# Minibinder variants against UPF0235 protein DFE_0747

The site on UPF0235 protein DFE_0747, from Desulfovibrionaceae, posed a problem of mixed chemistry: nonpolar side chains lay on strands among acids, bases and exposed backbone groups. An 89-residue helical minibinder had to cover this surface while compensating for the water it displaced. All structures and binding changes described here were computed, not measured.

Target sequence: MAAVPEYAEQIDGAWWLKVWVQPGAKKSLLDGIHDGRLKIRLQAPAVENKANKALVAFVAKTFGIKRNRVALVRGEKSRAKTLVIDSETSPEWP

Starting binder: SMEENLKEADAYSKVLAREFEKVLEKDGAEAGEKFIEEVRQDLEDLRNNAEQYADEDDIEIYKLFLKVLLAAFLQQVRKVRRSARRRRQ

Predicted structure:
């Protein structure tokens, strides 16, 4: 089994995912680790509400999870964000 | 389902409470109060803007989840404060 990365934790049947988001990218991509968080360069306008919607969609697609099983739960106005993934099975870690 | 969402809110509240405990232990009571206010404001902002983040069919369930999560977190904060007071007696 692949090791759980430092930016992820499984708590009571859900996955806690800590990310560092950099908006304004040409296309969305994973860009390593920043301060213990999964760094995501995000194709989205710098307007916070549009960036957050794009982030949730990108994470859902990246980890193969239904869009409605991914939720932003911390960091609405911060680059340091936390999402939860409603899945008992482990996501495929990059 | 609604039952699954409520269980998830309870689980996430414990994670937030653990982070609150770490802030208290490392950075003291003033930082702890700031952490509580930041969490409250974040969840309120997310709830007020839920239609920006959730698909049309999921907006009301997401709003409910955020509301329950905040309530559960505040209950956990009370437990942490009671434990911290007992340790200082």
């Amino acid at each position: 089994m692949a090791a759980v990365p430092e930016y992820a934790e499984q708590i009571d049947g859900a996955w806690w995912l800590k990310v560092w988001v950099q908006p304004g990218a040409k296309k969305s991509l994973l860009d390593g680790i920043h301060d213990g968080r999964l760094k995501i360069r995000l194709q989205a306008p710098a307007v916070e509400n549009k960036a957050n919607k794009a982030l949730v969609a990108f994470v859902a697609k990246t980890f193969g999870i239904k869009r409605n099983r991914v939720a932003l739960v911390r960091g609405e106005k911060s680059r340091a964000k936390t999402l939860v993934i409603d899945s008992e099975t482990s996501p495929e870690w990059p | 389902s609604m039952e699954e969402n409520l269980k998830e809110a309870d689980a996430y509240s414990k994670v937030l409470a653990r982070e609150f405990e770490k802030v208290l232990e490392k950075d003291g009571a003033e930082a702890g109060e700031k952490f509580i206010e930041e969490v409250r404001q974040d969840l309120e902002d997310l709830r007020n803007n839920a239609e920006q983040y959730a698909d049309e069919d999921d907006i009301e369930i997401y709003k409910l989840f955020l509301k329950v999560l905040l309530a559960a977190f505040l209950q956990q904060v009370r437990k942490v404060r009671r434990s911290a007071r007992r340790r200082r007696q």

Each round altered the baseline, meaning the best design so far. Residues belong to the binder unless labelled as the target's.

Round 1. For p.Tyr12Trp with p.Tyr53Glu, the predicted binding verdict was unfavorable. In helix 1, Tyr12 had rested on target Ala14 and Val84; in helix 2, Tyr53 had hydrogen-bonded to target Asn52 and Glu76. The variant could not be placed reliably and was dropped. Repulsion between Glu53 and target Glu76 was plausible, but either swap could have been responsible.

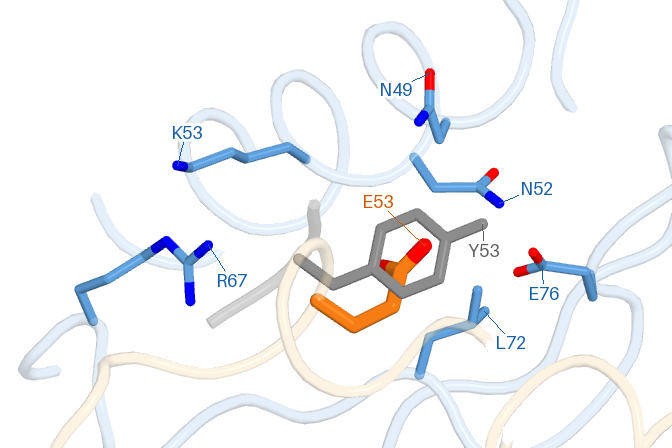
The p.Tyr53Glu swap, with the old side chain gray, the new one orange and target residues, including Asn49, Asn52 and Glu76, blue. Dashes in these pictures mark polar contacts in a single prediction; the text goes by what most predictions agree on, which may be fewer bonds.

Round 2. With p.Glu33Asp, binding was expected to stay about level with the baseline. Neither acid made steady contact with the target from this helix 2 position, which probably explained the indifference. Glu33 stayed.

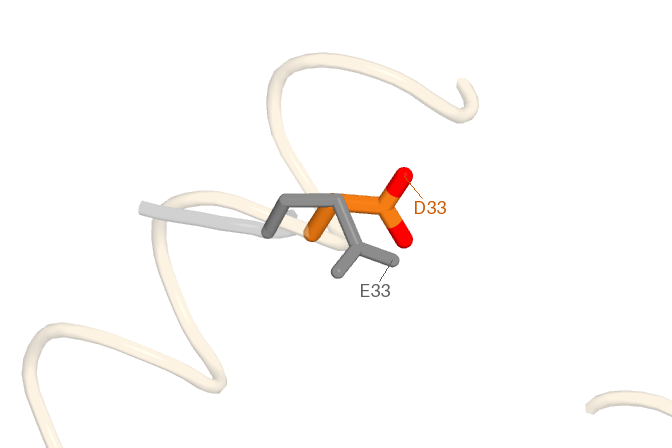
The p.Glu33Asp swap, with no target residue near enough to draw.

Round 3. According to the prediction, p.Asp42Glu and p.Asp45Glu made the binder worse at holding the target. On helix 2, Asp42 had engaged target Arg74 and the Gly75 backbone, while Asp45 had paired with target Lys77. No dependable binding arrangement emerged although both charges were preserved, suggesting that side-chain length mattered. Both aspartates were retained.

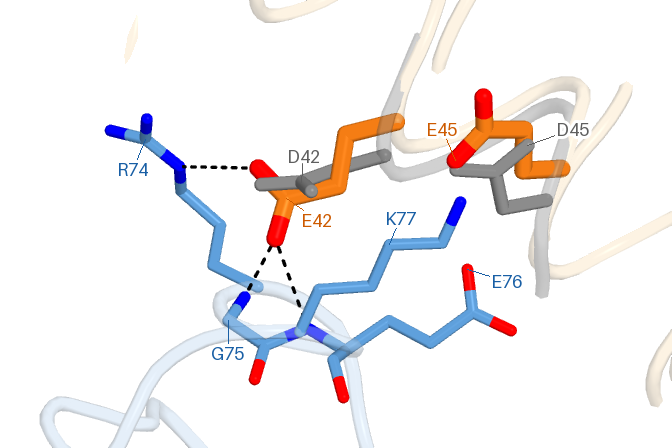
The p.Asp42Glu and p.Asp45Glu swaps beside target Arg74, Gly75, Glu76 and Lys77.

Round 4. The binder was altered by p.Val39Glu and p.Leu46Asn, and its modelled grip loosened. In helix 2, Val39 had leaned on target Arg74, and Leu46 on target Leu72, Val73 and Glu76. Polar replacements probably suited this packing poorly, though the variant's placement was too uncertain to tell. Neither was kept.

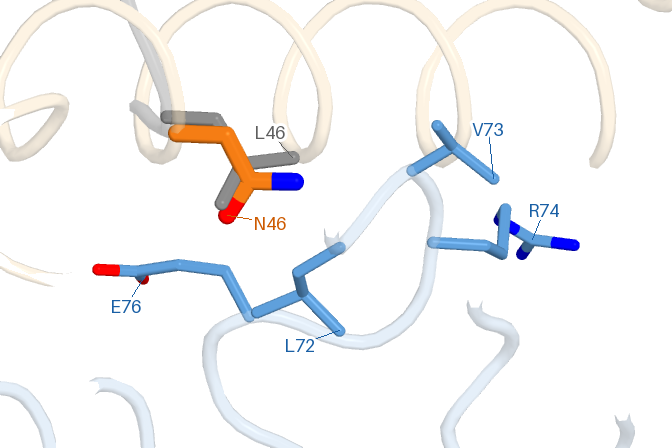
The p.Leu46Asn swap, overlaid on the baseline pose, near target Leu72, Val73 and Glu76.

Round 5. The computed verdict on p.Phe35Ile with p.Phe65Ile was unfavorable. Phe35 in helix 2 had only grazed target Arg74, whereas Phe65 in helix 3 had covered target Val73. No reliable complex emerged. The smaller side chains may have left gaps at the interface or between the binder's helices, and both rings stayed.

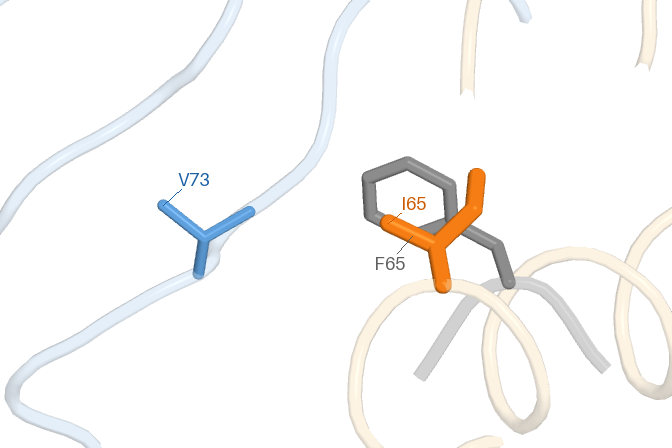
The p.Phe65Ile swap beside target Val73.

Round 6. With p.Asn5Trp and p.Glu8Leu, binding was expected to increase over the baseline. In helix 1, Asn5 had lacked a steady partner, but Trp5 reached target Val84. Glu8 had sat against the like-charged target Asp86, whereas Leu8 met target Ala14 and Trp16. Nearby, Tyr12 shifted onto target Val73 and Thr82. Added nonpolar burial and reduced repulsion could both have helped, and the pair entered the baseline.

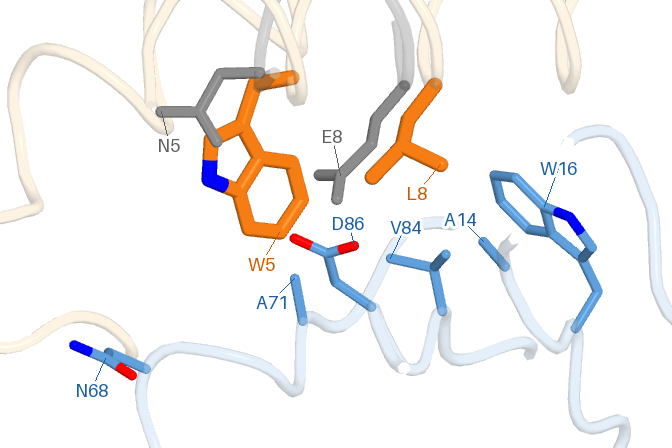
The p.Asn5Trp and p.Glu8Leu swaps with target Ala14, Trp16, Val84 and Asp86.

Round 7. The prediction was that p.Tyr62Asn made the binder worse at holding the target. From helix 3, Tyr62 had lain against target Ala71 and hydrogen-bonded to the backbone of target Leu72. Asn62 hardly reached the former and lost the bond, apparently being too short. Tyr53 also lost hydrogen bonds. Tyr62 was retained.

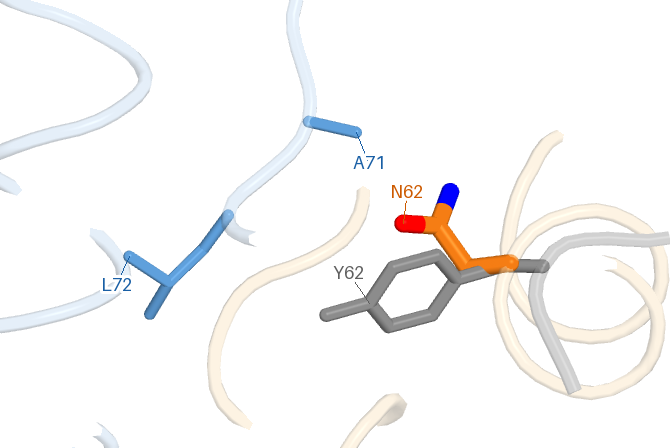
The p.Tyr62Asn swap beside target Ala71 and Leu72.

Round 8. The binder received p.Tyr53Asn and p.Tyr62Trp, and its predicted grip weakened. Asn53 still bonded to target Glu76 but gave up the ring's packing and the bond to target Asn52. Trp62 touched target Ala71 without the backbone bond. Each replacement thus preserved only part of a tyrosine's role, and either loss might have mattered. The baseline stood.

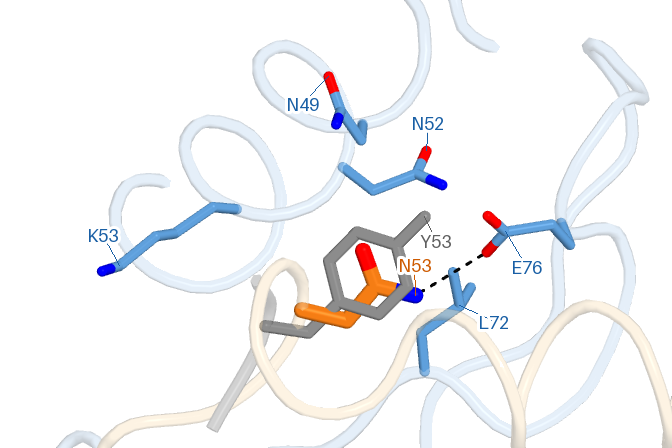
The p.Tyr53Asn swap near target Asn49, Asn52 and Glu76.

Round 9. For p.Asp45Lys, the modelled binding verdict was unfavorable. Asp45 had rested against target Glu76 and formed a salt bridge with target Lys77. Lys45 merely brushed that glutamate, so reversing the charge seemingly sacrificed an ion pair without supplying another. The swap was dropped.

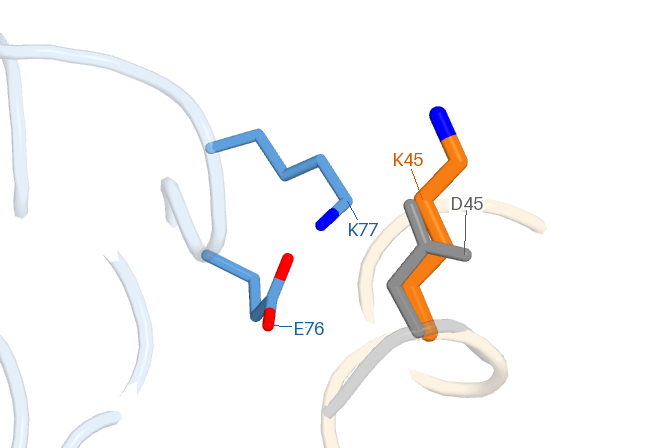
The p.Asp45Lys swap with target Glu76 and Lys77.

Round 10. With p.Asp42Asn and p.Gln52Thr, binding was expected to fall below the baseline. Neutral Asn42 still found target backbone partners but could not form the salt bridge to target Arg74. Further along helix 2, Thr52 touched target Asn49 without glutamine's hydrogen bond. Either missing interaction could have contributed, and neither swap was kept.

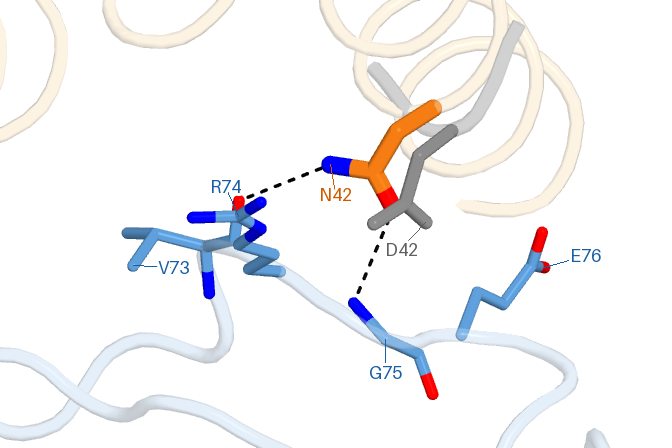
The p.Asp42Asn swap beside target Val73, Arg74, Gly75 and Glu76.

Round 11. According to the prediction, p.Phe35Trp and p.Leu46Arg made the binder far worse at holding the target. The variant had no trustworthy placement and was discarded. Arginine would have brought a charge to where leucine had covered target Leu72 and Val73, although the bulkier Trp35 might also have disturbed the binder's fold.

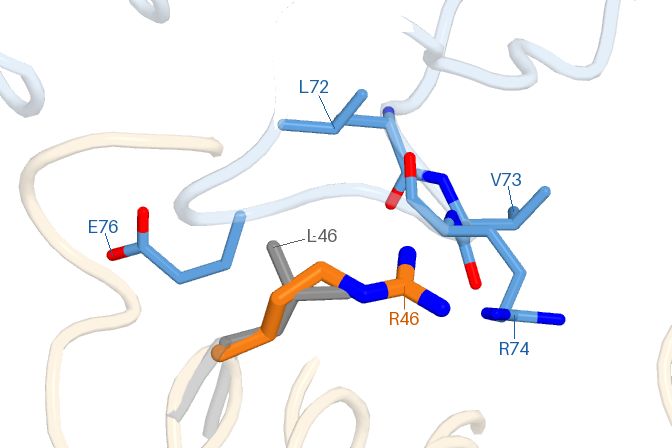
The p.Leu46Arg swap, overlaid on the baseline pose, near target Leu72, Val73 and Arg74.

Round 12. The binder was altered by p.Glu4Arg, and its computed grip tightened greatly. Glu4, early in helix 1, had faced another acid, target Asp86. Arg4 formed a salt bridge with it and donated hydrogen bonds to the backbone of target Asp12 and Gly13. Turning repulsion into attraction probably drove the gain, and Arg4 joined the baseline.

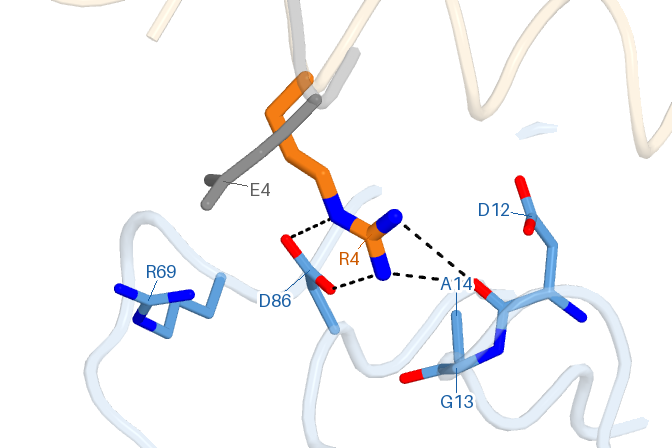
The p.Glu4Arg swap with target Asp12, Gly13, Arg69 and Asp86.

Round 13. For p.Arg4Glu with p.Asp42Glu, the predicted verdict was strongly unfavorable. Glu4 paired with target Arg69 but again faced target Asp86. Glu42 kept the salt bridge to target Arg74 while losing the backbone bonds to target Gly75 and Glu76. Undoing the previous swap could alone have explained the drop, leaving the cost of Glu42 uncertain. The baseline stood.

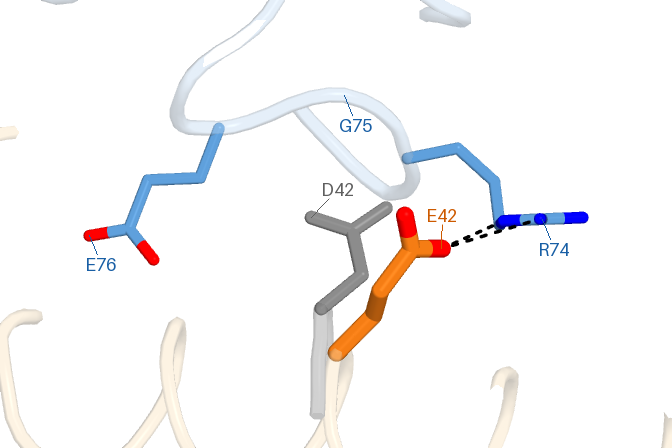
The p.Asp42Glu swap beside target Arg74, Gly75 and Glu76.

Round 14. With p.Ala11Ile, binding was expected to remain roughly level. In helix 1, Ala11 had touched target Asp12, and isoleucine additionally reached target Ile11 and Trp16. Arg4, however, lost its bond to target Gly13, perhaps offsetting the extra packing. Ala11 stayed.

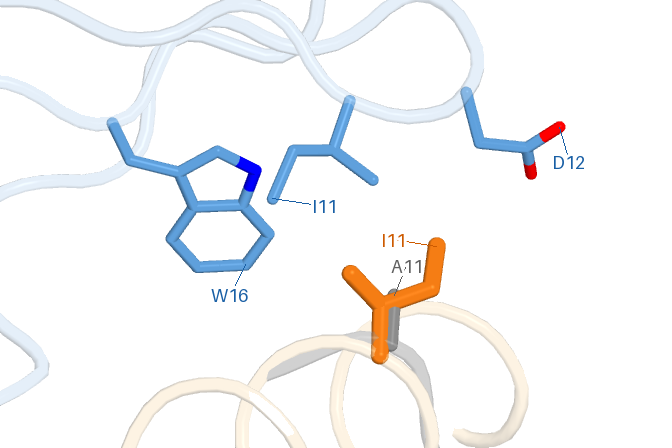
The p.Ala11Ile swap with target Ile11, Asp12 and Trp16.

Round 15. As modelled, p.Leu43Met and p.Tyr62Trp made the binder much worse at holding the target. In helix 2, Met43 settled on target Arg74, which leucine had only skimmed. Trp62 contacted target Val70 and Ala71 but again lacked the bond to target Leu72, and Tyr53 lost its bond to target Glu76. These polar losses may have outweighed the added packing. Both swaps were dropped.

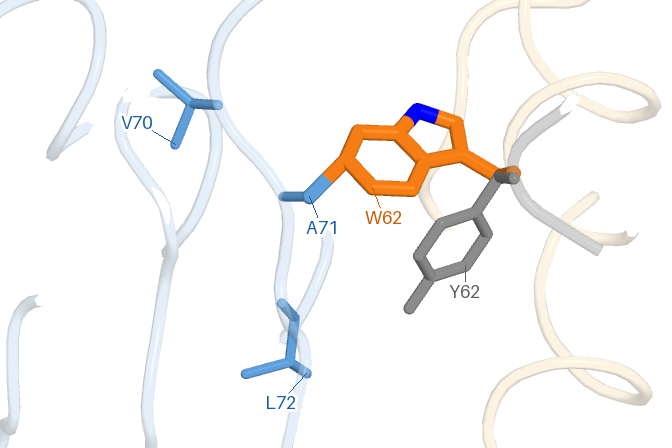
The p.Tyr62Trp swap near target Val70, Ala71 and Leu72.

Round 16. The binder received p.Ala11Gly and p.Asp42Asn, and its predicted grip loosened sharply. Gly11 scarcely reached target Asp12, and Asn42 again forfeited the salt bridge. Arg4 lost its bonds to the target backbone and Trp5 left target Val84, possibly because glycine made helix 1 less stable. The swaps' effects could not be separated, and neither was kept.

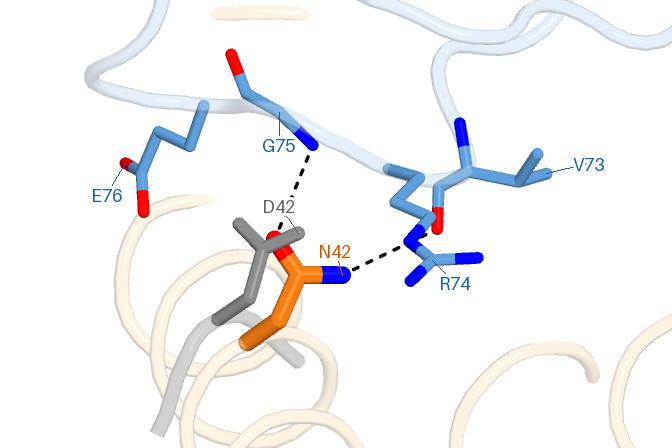
The p.Asp42Asn swap with target Val73, Arg74, Gly75 and Glu76.

Round 17. For p.Tyr12Phe with p.Arg18Lys, the computed binding verdict was favorable. Tyr12 had contacted target Trp16, Val73, Arg74 and Thr82, while Phe12 lay among target Ile11, Ala14, Trp15, Trp16 and Val84. Later in helix 1, Lys18 preserved arginine's salt bridge to target Glu9. Losing the hydroxyl may have let the ring occupy a more nonpolar patch, though neither swap was tested alone. Both entered the baseline.

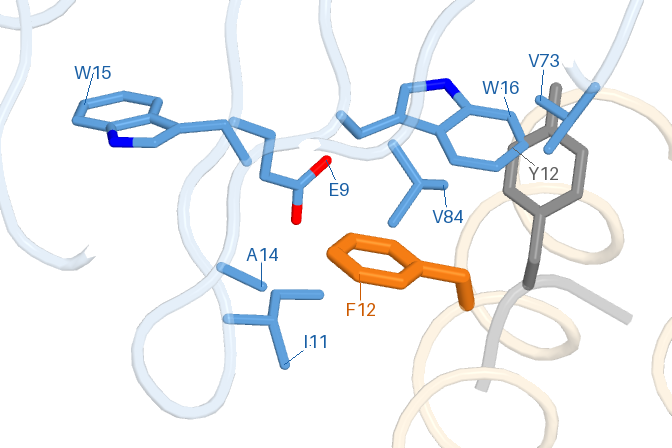
The p.Tyr12Phe swap among target Ile11, Ala14, Trp15, Trp16 and Val84.

The best design carried p.Glu4Arg, p.Asn5Trp, p.Glu8Leu, p.Tyr12Phe and p.Arg18Lys. It ranked far above the start in predicted binding, with a confidently modelled interface.

Final binder: SMERWLKLADAFSKVLAKEFEKVLEKDGAEAGEKFIEEVRQDLEDLRNNAEQYADEDDIEIYKLFLKVLLAAFLQQVRKVRRSARRRRQ

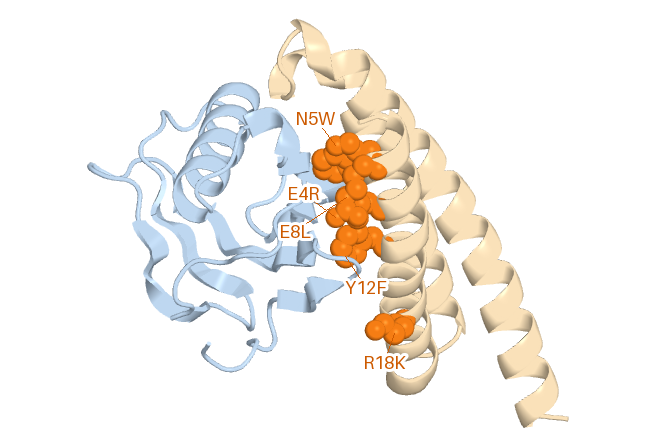
The whole final complex, with the target pale blue, the binder pale orange and side chains differing from the start as orange spheres.

On helix 1, the predictions favored arginine at position 4, facing target Asp86. They also favored nonpolar Trp5, Leu8 and Phe12 over the patch around target Ala14, Trp16 and Val84, although these arrived only in paired swaps. On helix 3, they preferred tyrosine at 62, which both packed and reached the target backbone. On helix 2, aspartate outranked lysine at 45, though its salt bridge was absent from the final model.

Paired swaps more tentatively supported a short acid at 42 against target Arg74, tyrosine at 53 by target Asn52 and Glu76, and hydrophobic Leu46 and Phe65 over target Val73. The predictions argued against acids near target Asp86, polar or charged side chains at 46, and replacements at 42, 53 or 62 that preserved only part of the original chemistry.